Q: The target is a DUF2442 domain-containing protein from a Rhodothermales bacterium, possibly just one domain of it: MSQICINVPGMKANQTINVAVTVNGKTRSLNYRVETFPWSEELDSVERIDVLRTFIKDYADDWNLVQIGPPENNLIPVMFKQRTLERAIKQ

The starting binder is an antibody Fv, with heavy (HC) and light (LC) chains each numbered sequentially: VH: QVKLVESGGGVVQPGRSLRLSCEASGFTLDDLNNHWVRQAPGKGLEWVAVITRGFGKTYYADSVKGRFTISRDNSKNTVFMQMDSLRAEDTAVYYCHRDTPGDYPPFDYWGQGTLVTVSS VL: DIQMTQSPSTLSASVGDRVTITCRASQSVYIFLAWYQQKAGKAPKLLIYKISKLESGVPSRFSGSGSETDFTLTISSLQPDDVATYYCQQSLEHPYTFGQGTKVEIK

A: Every structure and binding change here comes from computer prediction, not from lab measurement.

Q: The first step is LC F32K, where the phenylalanine packs against target P38, V51 and F55. Would it hurt binding?

A: Yes, it's predicted to hurt badly. No reliable pose emerges, probably because this nonpolar patch suits a ring and offers a buried charge no partner.

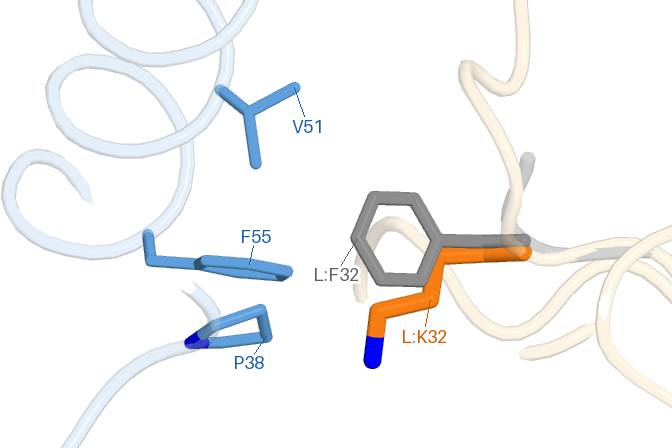
LC F32K beside target P38, V51 and F55, with the old side chain gray, the new one orange and target residues blue. Dashes in these pictures mark polar contacts in a single prediction; only those that persist from model to model count as bonds in the text.

Q: How would binding shift with HC F55L and LC Y30N together? The phenylalanine rests on target R33 and W63, the tyrosine on target E47 and V51.

A: It would likely weaken sharply, leaving no trustworthy pose. Losing both rings may remove too much packing, but their effects can't be separated.

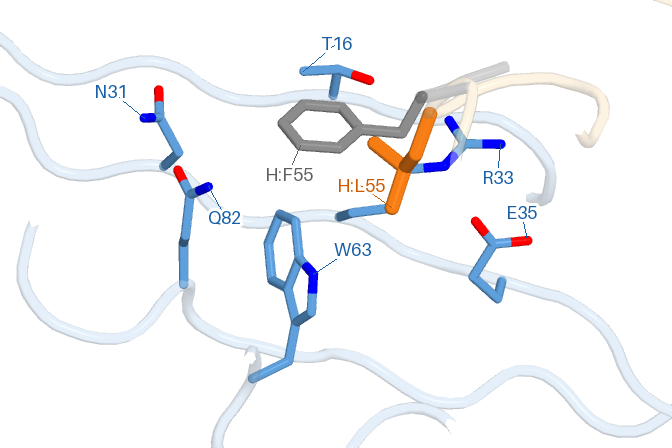
HC F55L near target T16, R33, E35 and W63.

Q: Does LC Y30R, replacing that same tyrosine on target E47 and V51, give tighter binding?

A: No, predicted binding is weaker. The arginine forms a salt bridge with target D50 but sits near the positive target R53. The pose shifts and LC F32 loses target P38 and F55, so the bridge apparently can't repay the lost packing.

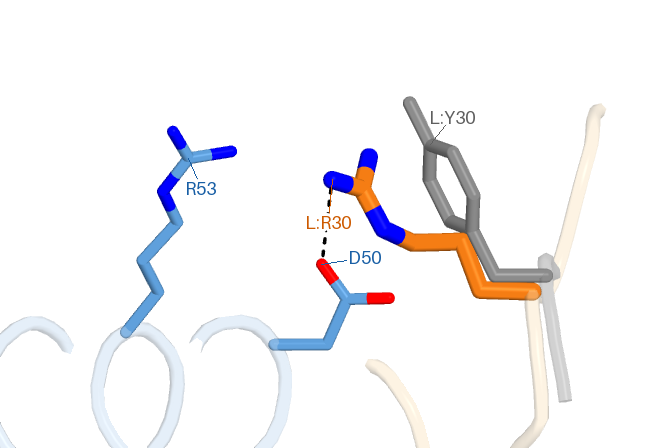
LC Y30R with target D50 and R53.

Q: Next, LC Y30N joins HC Y59D, whose tyrosine grazes target D58. Does the pair reduce affinity?

A: Yes, it's predicted to. In a shifted pose, the asparagine touches target L43 and V51, while the aspartate makes no lasting contact. The smaller LC side chain or an acid near target D58 could be responsible.

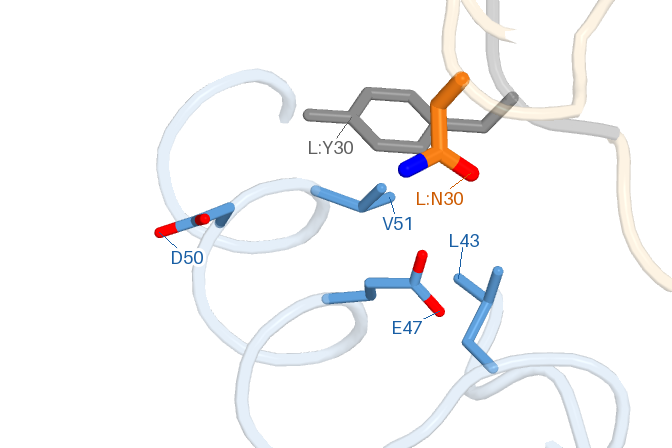
LC Y30N among target L43, E47, D50 and V51.

Q: LC L92 lies against target T54 and F55. Would L92D hurt?

A: Yes, severely, by the prediction, and no dependable pose remains. Aspartate probably pays heavily for shedding water against this largely nonpolar helix face.

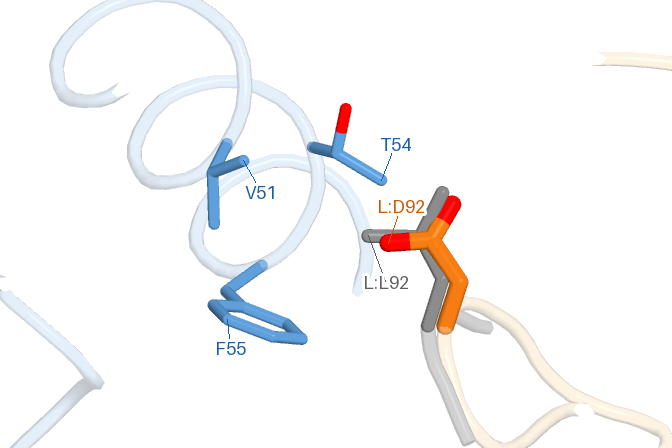
LC L92D beside target V51, T54 and F55.

Q: How would binding shift with LC S91A, where the serine only brushes target F55?

A: It would probably strengthen, so this becomes the best design so far. Alanine also just brushes target F55. Elsewhere, LC Y96 hydrogen-bonds to target Y59, HC D30 gains a backbone hydrogen bond with target N14, and LC Y30 reaches target L43, though LC L92 leaves target F55. The benefit seems indirect.

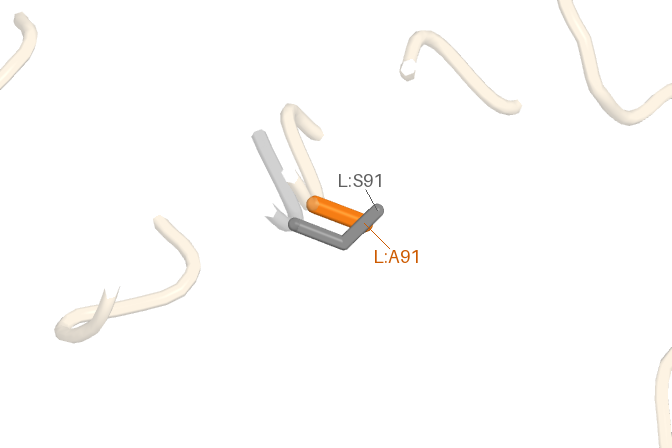
LC S91A, with no target residue close enough to draw.

Q: With A91 kept, LC Y30 touches target L43, E47 and V51, and LC L92 touches target T54. Does combining Y30R and L92Y tighten binding?

A: No, modelled binding is far weaker. The arginine pairs with target D50 and the new tyrosine rests on target T54, but the pose moves and HC contacts with target N14 are lost. Arginine was unfavorable before, so L92Y needn't be the cause.

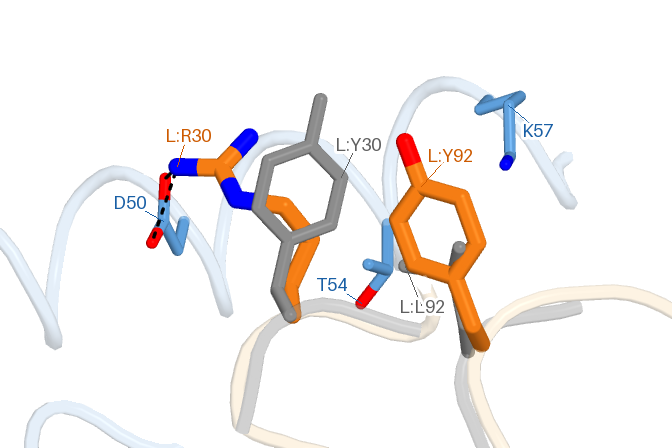
LC Y30R and L92Y with target D50, T54 and K57.

Q: Do HC N33D and LC H94R reduce affinity? The asparagine hydrogen-bonds to target Y59, while the histidine hydrogen-bonds to target D58 and packs against both.

A: No, predicted affinity stays about the same, so neither is kept. The pose shifts, the aspartate loses contact and the arginine forms a salt bridge with target D58. Gains and losses may cancel.

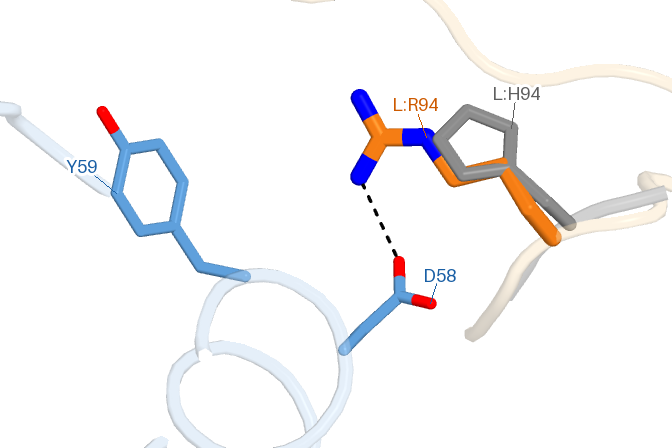
LC H94R with target D58 and Y59.

Q: HC F55 now nestles among target R33, E35, Y59, A60, W63 and F80. Would HC F55K hurt?

A: No, likely no real effect, and it isn't kept. Lysine only skims target T16 and R33, while HC K57 gains packing and a hydrogen bond to the backbone of target Y59. That may compensate, and the ring looks dispensable despite its contacts.

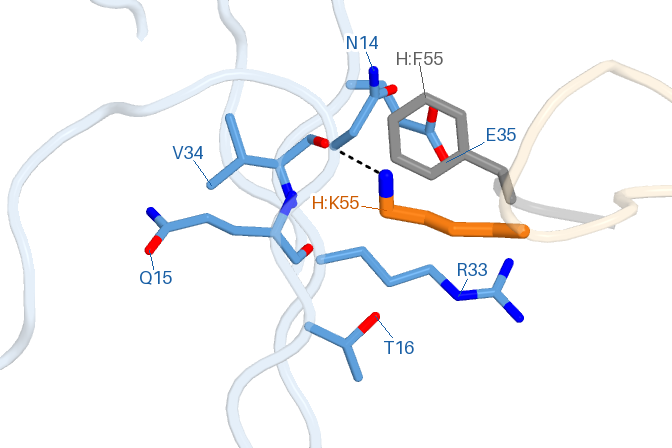
HC F55K near target N14, T16, R33 and E35.

Q: How would binding shift with LC L92I, given the leucine's contact with target T54?

A: It would likely weaken. Isoleucine touches target V51, T54 and F55, yet LC H94 loses its backbone hydrogen bond with target D58. Branching nearer the backbone may disturb the loop, so extra contacts needn't mean a better fit.

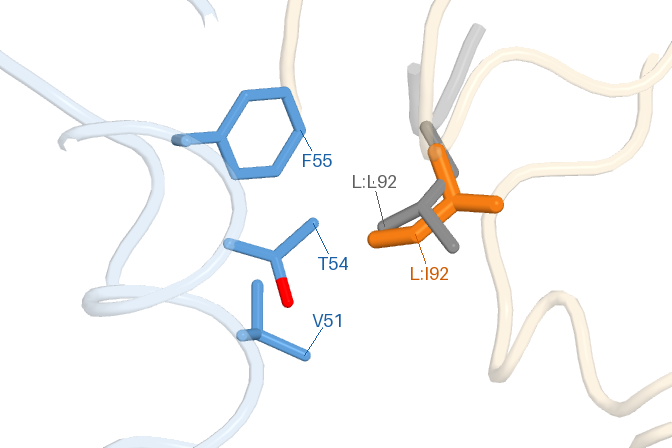
LC L92I against target V51, T54 and F55.

Q: HC R53 touches target N14 and forms a salt bridge with target E35, and LC Y30 covers target L43, E47 and V51. Do HC R53Y and LC Y30L together bind more tightly?

A: No, binding is predicted to be much weaker. The new tyrosine hydrogen-bonds to target T36, and the leucine retains only target V51. The lost bridge, the reduced packing or both could explain it.

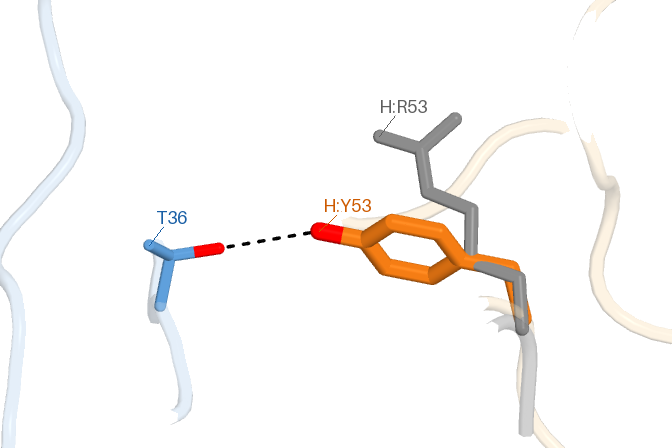
HC R53Y with target T36.

Q: Do HC F55L and LC H94S reduce affinity? The phenylalanine sits by target R33 and W63, and the histidine on target D58 and Y59.

A: Yes, computed affinity falls. Leucine packs against target N14, T16, R33 and E35. Serine keeps the hydrogen bonds to target D58 but loses the histidine's packing. That loss may matter, though this step can't assign blame.

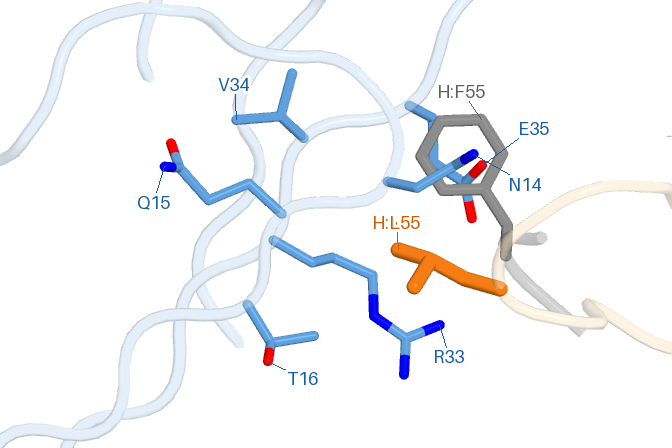
HC F55L near target N14, T16, R33 and E35.

Q: Would LC Y30R alone hurt with A91 in place, where the tyrosine spans target L43, E47 and V51?

A: Yes, it's predicted to hurt greatly. Arginine again pairs with target D50 near target R53, and the pose shifts. Repulsion and lost ring packing are plausible causes, and this replacement could by itself explain the drop seen alongside L92Y.

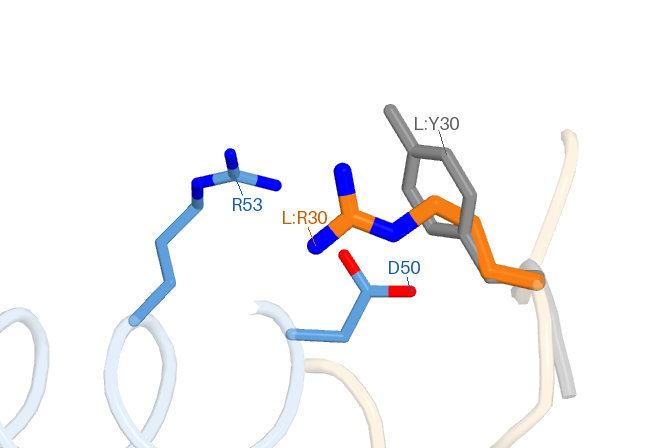
LC Y30R beside target D50 and R53.

Q: How would binding shift with HC P101F and LC E93Q? The proline packs against target Y59, and the glutamate barely reaches target T54 and D58.

A: It would probably strengthen, making this the best design so far. Phenylalanine packs on target P38, and glutamine settles against target T54 and D58. Removing a negative charge near that aspartate could help, as could the altered HC loop, but neither replacement can be credited alone.

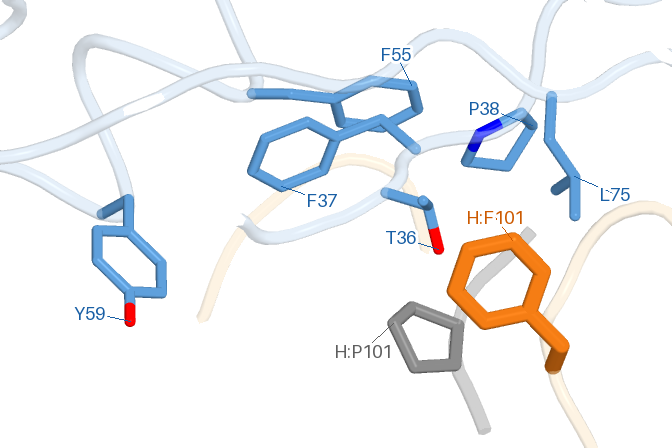
HC P101F near target T36, F37, P38, F55 and Y59.

Q: Both are carried forward, and LC A91 now has no stable target contact. Does reverting it with A91S tighten binding?

A: No, predicted binding is essentially unchanged, so alanine stays. Serine makes no stable contact either. Alanine's earlier advantage may depend on the surrounding sequence, and the contacts don't explain why.

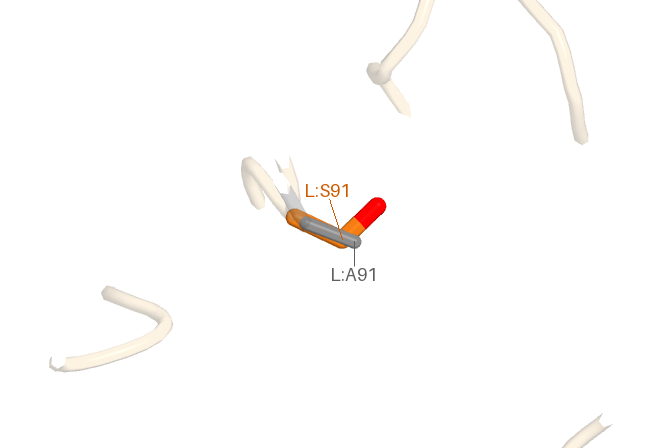
LC A91S, with no target residue near enough to show.

Q: LC Q93 rests on target T54 and D58. Does Q93S reduce affinity?

A: No, it's expected to leave affinity about as is, and glutamine stays. Serine still touches target D58, though not T54. Being uncharged may matter more here than length.

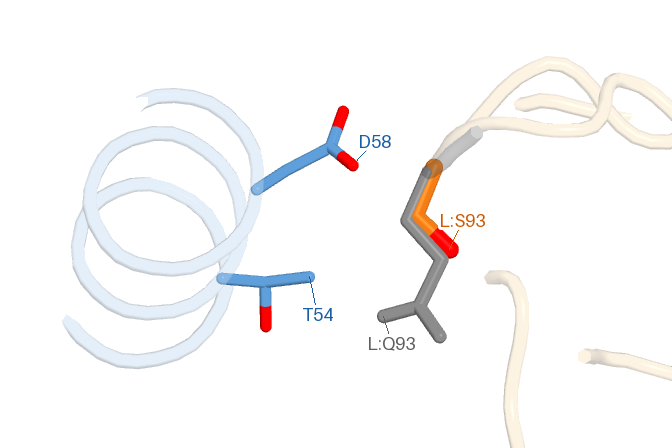
LC Q93S with target T54 and D58.

Q: Would HC F101G, removing the ring that lies on target P38, hurt binding?

A: No, likely no real effect, and phenylalanine stays. Glycine makes no lasting contact, so the ring seems to add little. The earlier gain may have come from losing the proline or the LC glutamate.

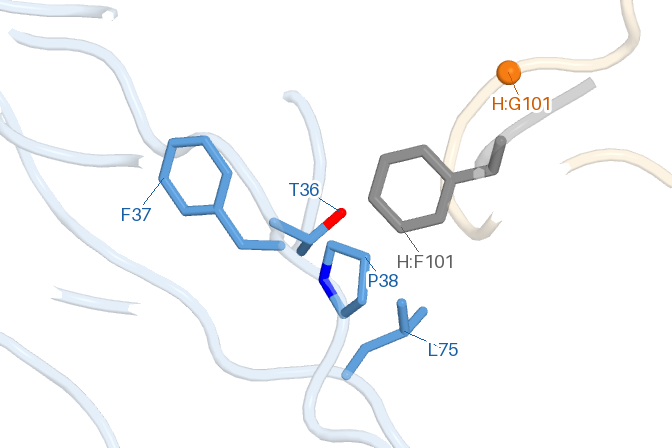
HC F101G near target T36, F37, P38 and L75.

Q: How would binding shift with HC L29S and HC P105Y, where neither old residue steadily touches the target?

A: It would probably not shift, and neither is kept. The new side chains don't engage the target either, which likely explains it.

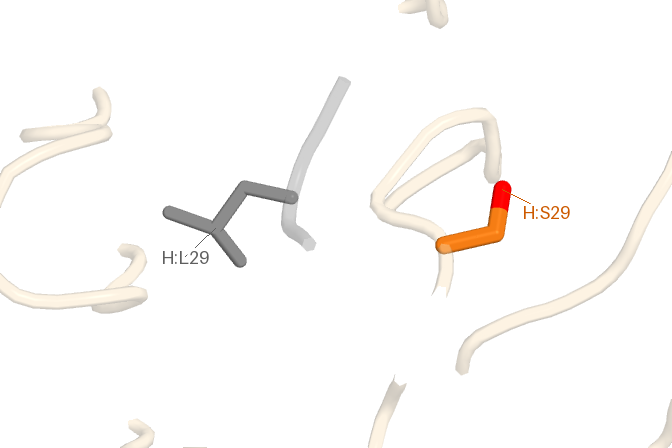
HC L29S, with no target residue within drawing range.

Q: Which design comes out best overall?

A: The one carrying LC S91A, LC E93Q and HC P101F. It is predicted to bind far better than the start, with moderate confidence in the modelled interface. Its sequence is: VH: QVKLVESGGGVVQPGRSLRLSCEASGFTLDDLNNHWVRQAPGKGLEWVAVITRGFGKTYYADSVKGRFTISRDNSKNTVFMQMDSLRAEDTAVYYCHRDTFGDYPPFDYWGQGTLVTVSS VL: DIQMTQSPSTLSASVGDRVTITCRASQSVYIFLAWYQQKAGKAPKLLIYKISKLESGVPSRFSGSGSETDFTLTISSLQPDDVATYYCQQALQHPYTFGQGTKVEIK

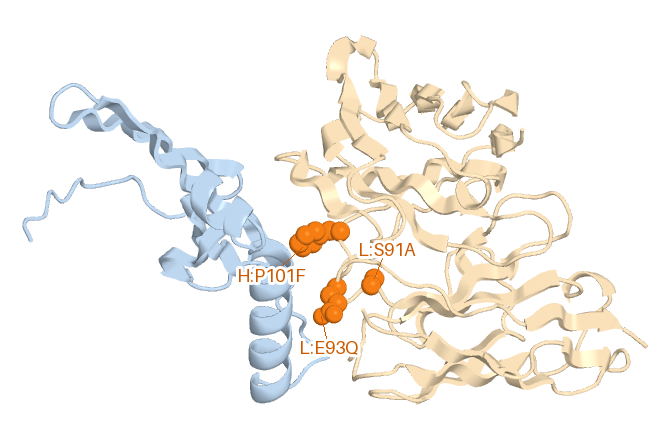
The final complex, with the target pale blue, the binder pale orange and side chains that differ from the start as orange spheres.

Q: What does this target want from a binder?

A: The predictions chiefly favor well-fitted LC packing on the helical face around target V51, T54 and F55. That means aromatic rings at LC Y30 and F32, and leucine at LC L92. Nearby, they favor an uncharged residue at LC 93, though that rests on a paired replacement, and LC H94 both hydrogen-bonding to and packing against target D58. LC K50 and K53 form salt bridges with target E42, but were never varied.

HC F55 lies on the strands around target R33 and E35, yet tolerates lysine. HC 101 tolerates glycine, and alanine at LC 91 helps in only one of the backgrounds tried.

The predictions argue against lysine at LC 32, aspartate or even isoleucine at LC 92, and trading the ring at LC 30 for an arginine salt bridge with target D50.